# Fitting an antibody to a charged site on an N-acetyltransferase

How does an antibody cover a greasy patch surrounded by charges that prefer to stay in water? This site on an N-acetyltransferase from *Croceicoccus* sets leucines, alanines and a proline beside several arginines and a couple of glutamates. We follow an antibody Fv through single mutations, each made on the best design so far, called the template. All structures and outcomes are computed: a prediction of the interface decides each verdict, with no assay behind it.

Target sequence: MNLPPQLPCELAIITERLVLRPPRLGDFDEFYEAARSMPPIVRGSPPIDRGTAWAKFTRNCGLWALLGYGIFIVTDRRDGSYLGDTGLARFGRSIEAMNEAAEAAWVMLEKARRRGIAHEAAQAAHSWFFERFGPQRTICMIDPENAPSLSLAARLGYRPFGQGTHEGGDVILLERLT

Starting antibody: VH: EVQLQQSGPVLVKPGASVKISCKASGYTLTDYFLHWVRQSNGKSLEWIGRILDGFGIISYKHNFKDKASLTVDKSSSTAYMELHSLTSEDSAVYYCAREDGDYWGQGTTLTVSS VL: QAVVTQESALTTSPGETVTLTCRSSTGAVSDDEEFNWVQEKPDHLFTGLIAGTSERLPGVPARFSGSLIGDKAALTITGAQTEDEAIYFCALELPKEYVFGGGTKLTVL

Folding the sequences together gives this model.
């Protein structure tokens, strides 16, 4: 199978308040700070270490080259400040159901939460994906105690389809059919 | 415009059960967490629980998990809280509130009198 | 079992800056602990002000701001107005519950 062409570094999605773009090497430090601030699925787990964050960051970069789509860095349109990341990818999950479609993910800095930024970014990434690759089922998995992520998924049109375990914690499996 | 309209005041005897309603308009009730909170006679607010009906997720504060039952009727856009085995200590004003506390119902006064 | 403590009452004057505080019995403030602020006016009129410790909710006047000061959450009213006379509750949002404080009665003279 031929891999899709690598997307140019100048790819950008422009929204009312945001610019979504593929990751650059210089994004790692802010990616790492955002990742280490996230509540763990297993209560009491230590924050993600830098080496694990690096592996996830470089995976996200590599998935762009392999898939032709991936996780965008979300920046403020006015000043370019880092706000978080979101997009769709295939992550090779141990849960078989999670390998059947493109999986949505999002991580937003606290300053970007509850201002509708996460919804604007995730909706734009979904719209870009559907325009580029056609309408299709997408999936995500969320800790059932992660109220902000559950609320975002609901507003994006996701609905539950299953349950699983990820990194030692329970997750709800969600799908969006259109 | 978002509105949460609660049912009227209730007077009951100890041991009874009651069902308090919260009718939502201006948004899709099943896609947002709805919280239930009570205020007893000038005291602090107590969180009872929350429901995200579209996902089948219900959480209760531990001391209310046998006292309260949260449901939603999607067709009427109405949330319900049923309170069981009432005592005079359950006399309070009960509120529904959306997700971040941005919209509150007007309150339902429950009086449990022997 | 966390306890949230607020000042019982504060007095300010129109145009002054006043800060209400909210302390958790758990002591440390972390990213998985968030404070919300709610205003109660006469006849049980509750209005959300601040969510997520610092996010002003839609329609809330710009004079209201939320922050962390050391181990406390703070609600700051910059340029208090007479209509700000109310009871202000903070709530600590934990992973599985909320805990409300006792409320601060703000008087604006």
């Amino acid at each position: 199978m031929n891999l899709p062409p690598q997307l140019p570094c100048e790819l950008a999605i422009i929204t009312e308040r945001l610019v979504l773009r593929p990751p650059r090497l210089g994004d790692f430090d802010e990616f790492y700070e955002a990742a280490r601030s996230m509540p763990p699925i297993v209560r009491g787990s230590p924050p993600i270490d830098r080496g694990t964050a690096w592996a996830k960051f470089t995976r996200n970069c590599g998935l762009w080259a392999l898939l032709g789509y991936g996780i965008f860095i979300v920046t403020d349109r006015r000043d370019g400040s880092y706000l978080g990341d979101t997009g769709l990818a295939r992550f090779g999950r141990s849960i078989e159901a999670m390998n059947e479609a493109a999986e949505a993910a999002w991580v937003m800095l606290e300053k970007a939460r509850r201002r509708g930024i996460a919804h604007e970014a995730a909706q734009a990434a979904h719209s870009w994906f559907f325009e580029r690759f056609g309408p299709q089922r997408t999936i995500c998995m969320i800790d059932p105690e992660n109220a902000p992520s559950l609320s975002l998924a609901a507003r994006l049109g996701y609905r539950p389809f299953g349950q699983g375990t990820h990194e030692g914690g329970d997750v709800i499996l969600l799908e969006r059919l259109t | 415009e978002v509105q949460l309209q609660q049912s009227g005041p209730v007077l009951v005897k100890p041991g009874a059960s009651v069902k308090i309603s919260c009718k939502a308009s201006g948004y899709t009730l099943t896609d947002y967490f709805l919280h239930w909170v009570r205020q007893s006679n000038g005291k602090s607010l107590e969180w009872i629980g929350r429901i995200l009906d579209g996902f089948g997720i219900i959480s209760y504060k531990h001391n209310f998990k046998d006292k309260a039952s949260l449901t939603v009727d999607k067709s009427s856009s109405t949330a319900y809280m049923e309170l069981h085995s009432l005592t005079s200590e359950d006399s309070a004003v009960y509120y529904c509130a959306r997700e971040d506390g941005d919209y509150w119902g007007q309150g339902t006064t429950l009086t449990v009198s022997s | 079992q966390a306890v949230v403590t607020q000042e019982s009452a504060l007095t300010t004057s129109p145009g002054e800056t006043v800060t209400l505080t909210c302390r958790s019995s758990t002591g440390a403030v972390s990213d998985d602990e968030e404070f919300n602020w709610v205003q109660e006016k006469p006849d049980h009129l509750f209005t959300g002000l601040i969510a997520g410790t610092s996010e002003r909710l839609p329609g809330v006047p710009a004079r209201f701001s939320g922050s962390l000061i050391g181990d406390k959450a703070a609600l700051t009213i910059t340029g208090a107005q007479t209509e700000d006379e109310a009871i202000y509750f903070c709530a600590l949002e934990l992973p599985k519950e909320y805990v409300f404080g006792g409320g601060t009665k703000l008087t604006v003279l």

Antibody residues carry H: for the heavy chain or L: for the light chain, and target residues have no prefix. Numbering is sequential along each chain.

In the starting model, H:F33, H:L52, H:F55 and H:I57 gather around the target's L150. Nearby, H:D31 pairs with R159 and H:E99 with R155, while H:D100, L:E34 and L:E93 all form salt bridges to R114.

## H:I57→Y

The mutation H:I57→Y, in CDR-H2, gives a predicted loss. Isoleucine rests against L150. Tyrosine keeps that contact and reaches P144 and I172 too, but H:F55 loses its contact with Y158. The larger ring may gain its reach at the expense of its neighbour's fit.

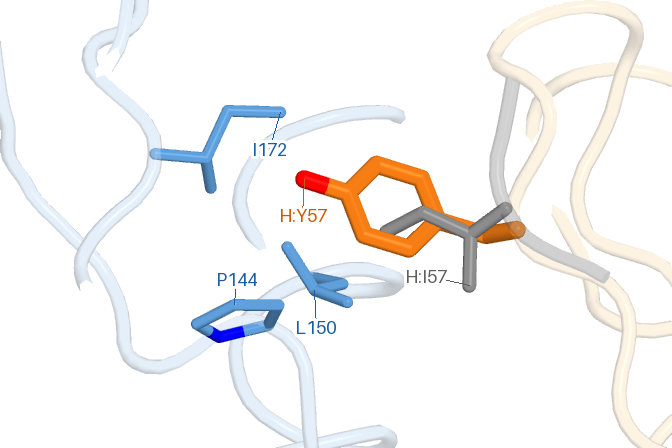
H:I57→Y, with the old side chain in gray, the new one in orange, and target residues P144, L150 and I172 in blue. Here and below, any dashes link polar atoms that lie close in one sampled model; the text follows the consensus of the predictions, so the two can differ.

## L:G52→M

Computed binding goes down with L:G52→M in CDR-L2. Glycine only grazes E110 and R114, whereas methionine lies against R113 and R114. A plausible cost is that it crowds two arginines without offering an opposite charge.

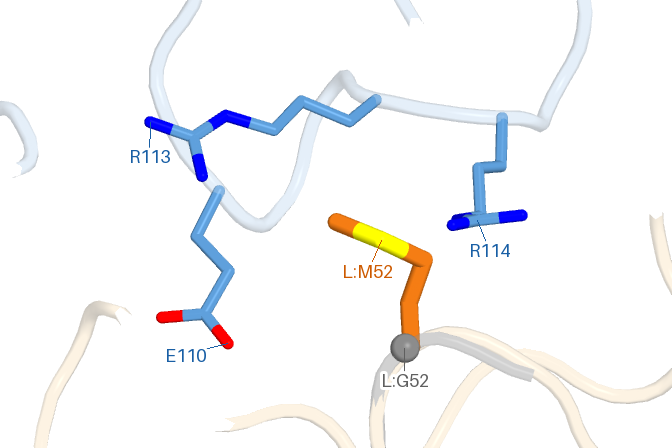
L:G52→M beside target residues E110, R113 and R114.

## L:E34→D

Shortening a CDR-L1 acid with L:E34→D leaves predicted affinity about the same. Glutamate bridges to R113 and R114 but also sits near the negative E110; aspartate makes no consistent contact. Lost attraction and relieved repulsion may roughly cancel. The template keeps glutamate.

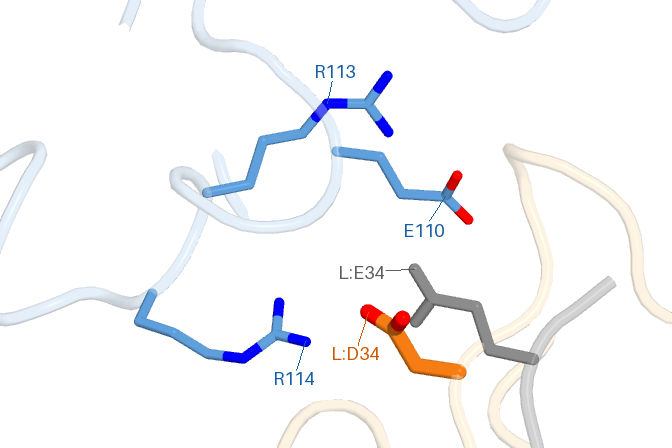
L:E34→D with the target's E110, R113 and R114.

## H:D31→E

Lengthening a CDR-H1 acid with H:D31→E brings a predicted gain. Aspartate forms a salt bridge with R159, while glutamate instead leans on R155 in the target helix. The extra methylene may let the acid settle more comfortably into this positive region. This candidate becomes the template.

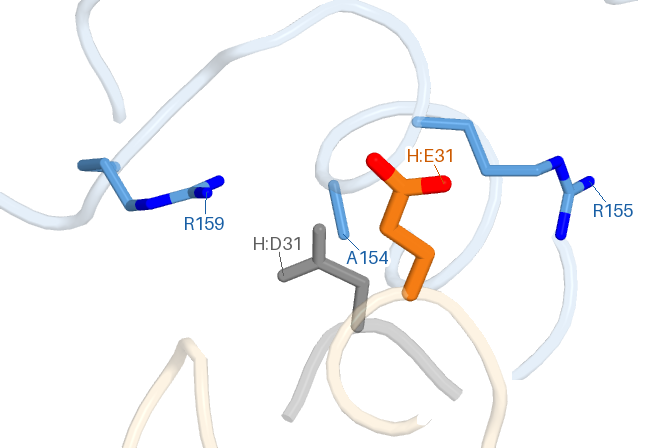
H:D31→E near target residues A154, R155 and R159.

## H:Y32→W

Next door, H:Y32→W is predicted to be harmless, though no improvement. Both rings lie against R155, and H:E31 picks up a contact with A154. Either aromatic face seems to suit arginine's flat, charged end. Tyrosine stays.

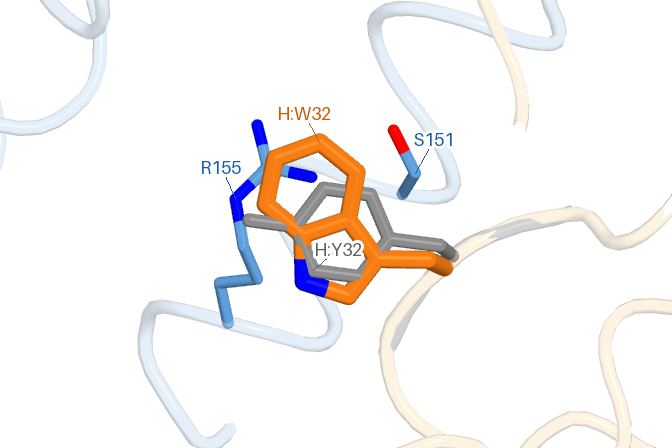
H:Y32→W with the target's S151 and R155.

## H:Y32→K

Predicted affinity is far lower with H:Y32→K. Tyrosine covers R155, but the lysine candidate has no reliably placed complex, so its contacts cannot be read. Repulsion between lysine and arginine is a reasonable guess.

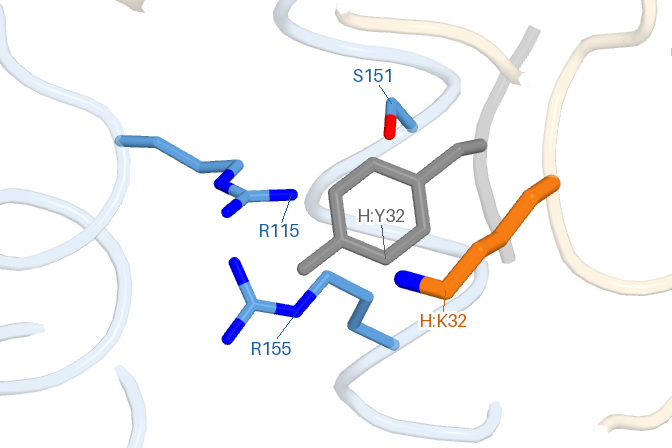
H:Y32→K with target residues R115, S151 and R155.

## H:D100→W

In CDR-H3, H:D100→W produces a large predicted loss. Aspartate nestles against R114 and forms a salt bridge with it. With tryptophan, the antibody's placement becomes uncertain, and the cause could be lost charge, added bulk or both.

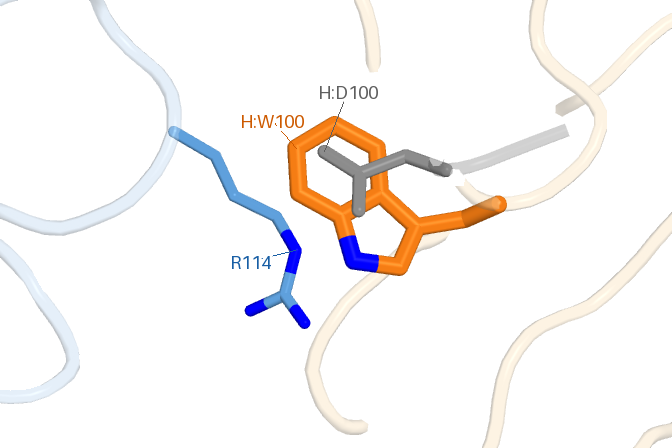
H:D100→W beside the target's R114, with the candidate laid onto the template's pose.

## L:L94→I

Computed binding holds steady after L:L94→I in CDR-L3. Neither isomer consistently touches the target. Elsewhere, L:D32 loses contact with P39 and L:E34 is no longer close to E110, with no evident net effect. The template retains leucine.

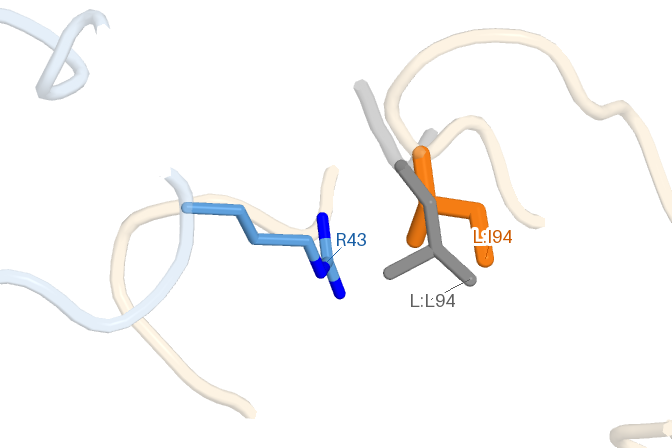
L:L94→I shown with target residue R43.

## H:Y32→Q

The mutation H:Y32→Q is predicted to be harmful. Glutamine fails to maintain tyrosine's contact with R155 and finds no other lasting partner. The substitutions here suggest a preference for an aromatic face: another ring is tolerated, a neutral amide costs something, and a positive charge costs much more.

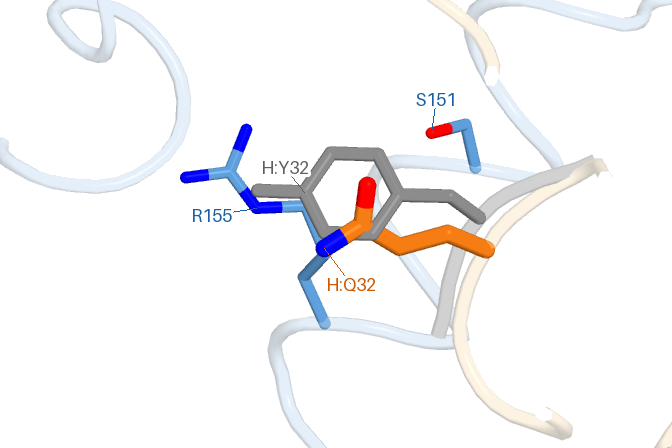
H:Y32→Q alongside the target's S151 and R155.

## H:E99→N

With H:E99→N in CDR-H3, computed binding goes down sharply. Glutamate hydrogen-bonds to S151, whereas the shorter, neutral asparagine only brushes S151 and A154, and the antibody sits differently on the target. Glutamate's reach and charge probably help set the antibody's position on this helix.

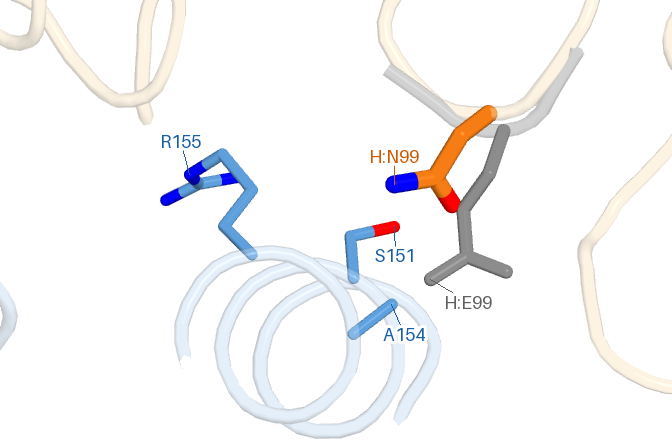
H:E99→N near target residues S151, A154 and R155, with the template laid onto the new pose.

## H:D100→G

Removing a side chain through H:D100→G makes predicted affinity much lower. The packing and salt bridge with R114 disappear, and although L:E34 is no longer near the like-charged E110, that does not compensate. Since tiny glycine and bulky tryptophan both fare badly, the missing carboxylate is the likely common cause.

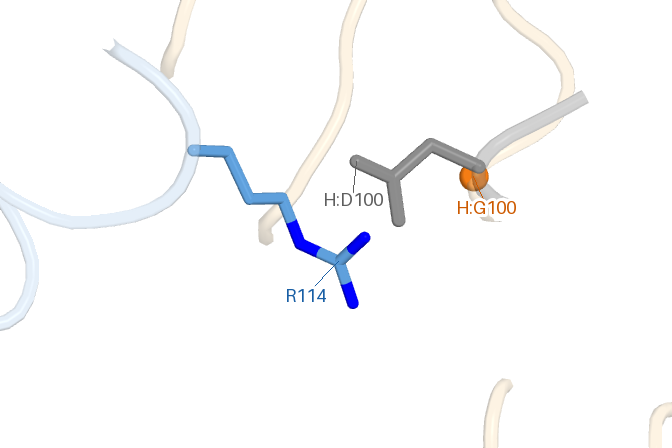
H:D100→G with target residue R114.

## H:E31→W

A large predicted loss follows H:E31→W. Glutamate rests on R155, while the tryptophan candidate yields no trustworthy arrangement to inspect. This position appears to suit a flexible acid far better than a bulky ring, even though its neighbour accepts tryptophan.

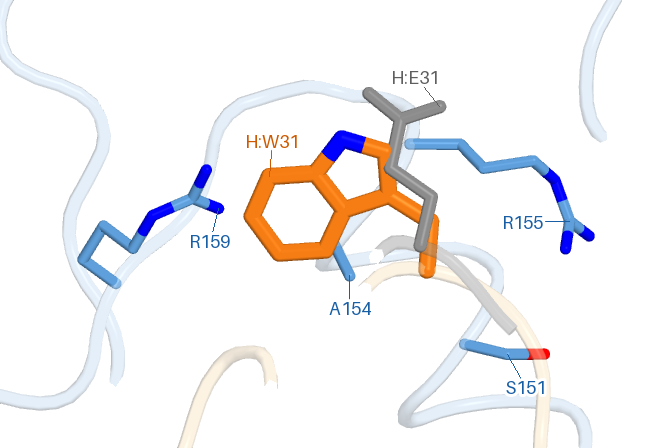
H:E31→W laid onto the template's pose, with the target's S151, A154, R155 and R159.

## L:E55→N

In CDR-L2, L:E55→N is predicted to be helpful. Glutamate touches R115 and forms a salt bridge to it; asparagine lies against R114 instead. Meanwhile H:E31 gains contact with A154, and L:E34 loses its bridge to R113. With two salt bridges gone, the contacts do not readily explain the gain. The mutation joins H:D31→E in the template.

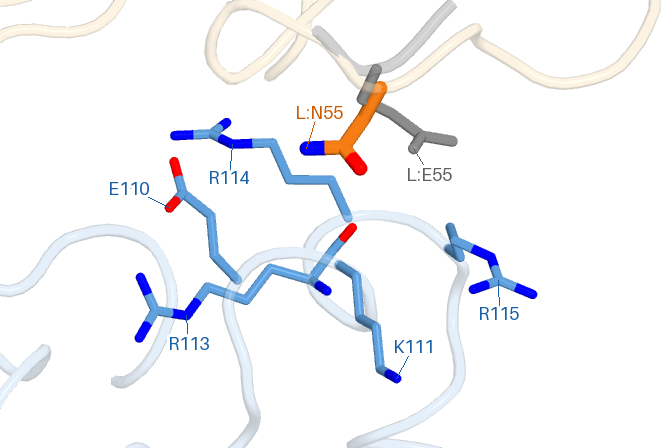
L:E55→N with target residues E110, K111, R113, R114 and R115.

## H:L52→V

Computed binding drops steeply with H:L52→V in CDR-H2. Leucine touches L150, and valine touches both L150 and A147. Backbone hydrogen bonds appear between H:E31 and R155 and between H:F33 and S151, and H:F33 also reaches P148. However, H:E31 leaves A154 and L:D32 loses a salt bridge with R43. The shorter, beta-branched side chain may shift the wider interface in a way the new contacts cannot repay.

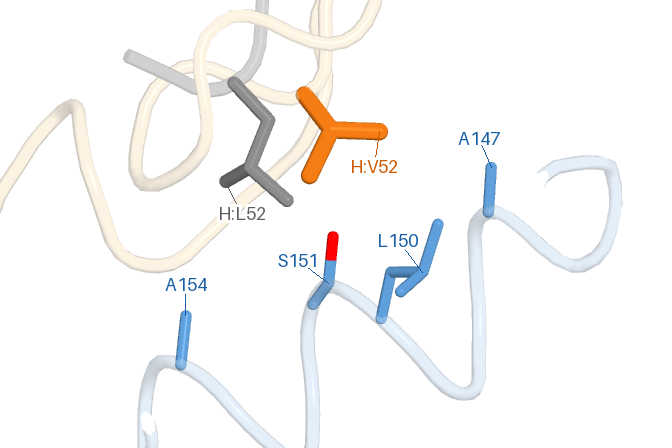
H:L52→V among the target's A147, L150, S151 and A154.

## H:F55→S

Predicted affinity is lower for H:F55→S, also in CDR-H2. Phenylalanine spreads across L150, A153, A154, Y158, P160 and L174. Serine merely skims part of that surface, although H:L52 gains contact with S151. A small polar group presumably leaves this hydrophobic patch poorly covered.

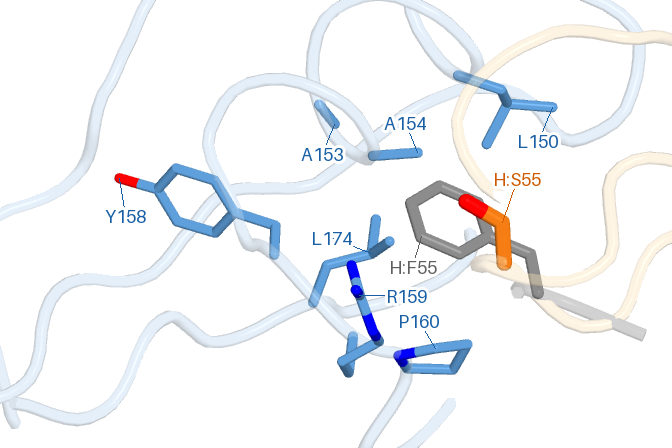
H:F55→S with target residues including L150, A154, Y158, P160 and L174.

## H:L52→M

The candidate carrying H:L52→M shows a large predicted loss. Methionine retains the L150 contact and adds S151, but H:E99 loses its salt bridge to R155. Valine and methionine are both hydrophobic, so leucine's particular shape seems to matter, perhaps by keeping other residues aligned.

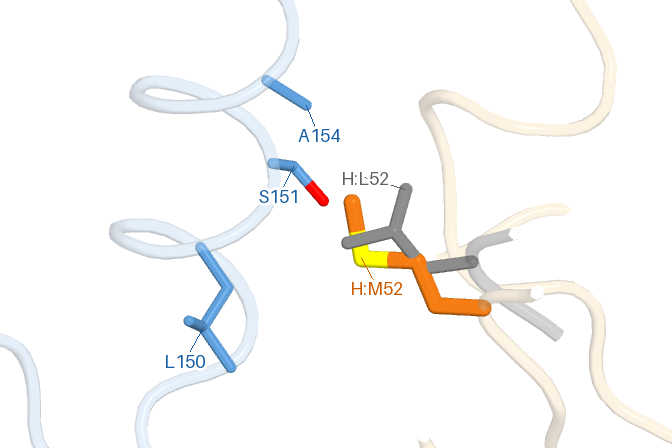
H:L52→M beside the target's L150, S151 and A154.

## H:G54→A

Adding a methyl group to CDR-H2 with H:G54→A sends computed binding up substantially. Glycine grazes P160, alanine only lightly touches A154 and R159, and H:L52 gains contact with S151. These small changes hardly account for the size of the effect. Alanine restricts backbone motion more than glycine, so it may steady the loop carrying H:L52 and H:F55. The mutation is kept.

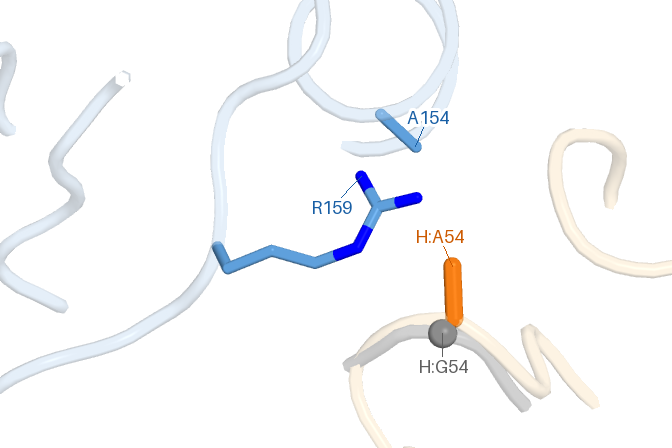
H:G54→A near target residues A154 and R159.

## The design with H:D31→E, L:E55→N and H:G54→A

The best design combines these three mutations. Its predicted affinity is far higher than the starting antibody's, and its interface is modelled with confidence.

Final antibody: VH: EVQLQQSGPVLVKPGASVKISCKASGYTLTEYFLHWVRQSNGKSLEWIGRILDAFGIISYKHNFKDKASLTVDKSSSTAYMELHSLTSEDSAVYYCAREDGDYWGQGTTLTVSS VL: QAVVTQESALTTSPGETVTLTCRSSTGAVSDDEEFNWVQEKPDHLFTGLIAGTSNRLPGVPARFSGSLIGDKAALTITGAQTEDEAIYFCALELPKEYVFGGGTKLTVL

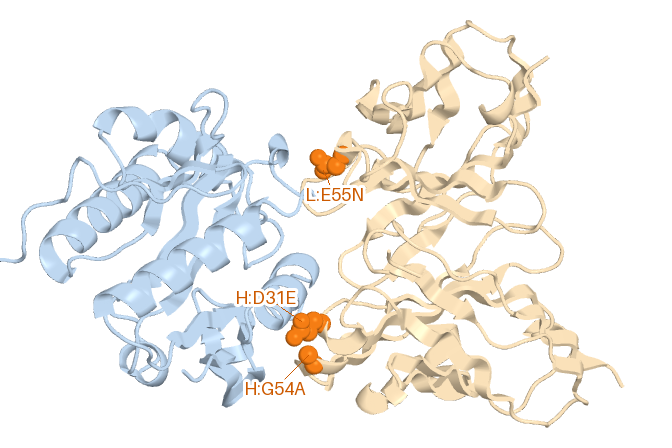
The whole final complex, with the target in pale blue, the antibody in pale orange, and the side chains changed by H:D31→E, L:E55→N and H:G54→A as orange spheres.

## What this target wants from a binder

The predictions favor a closely fitted hydrophobic cover around L150. In the final model, H:F33, H:L52, H:F55 and H:I57 supply it, with the ring of H:F55 extending to P160 and L174. Leucine is strongly preferred to valine or methionine at H:52, and alanine to glycine at H:54.

Around that patch, they favor well-placed acids. H:D100 pairs with R114, H:E99 engages S151 and R155, and H:E31 lies on A154 and R155 while bridging to R159 in the final model. R155 also appears to want an aromatic partner at H:32, either tyrosine or tryptophan. Not every arginine needs an acid, however: neutral asparagine is preferred at L:55, and the salt bridges of L:E34 appear dispensable.

The predictions argue against removing either CDR-H3 acid, putting lysine beside R155, or trading the rings at H:32 and H:55 for smaller polar groups. They also disfavor the bulky replacements tried at H:31, H:57 and L:52. Several candidates touch more of the target yet have lower predicted affinity, so weigh each new contact against what it disturbs.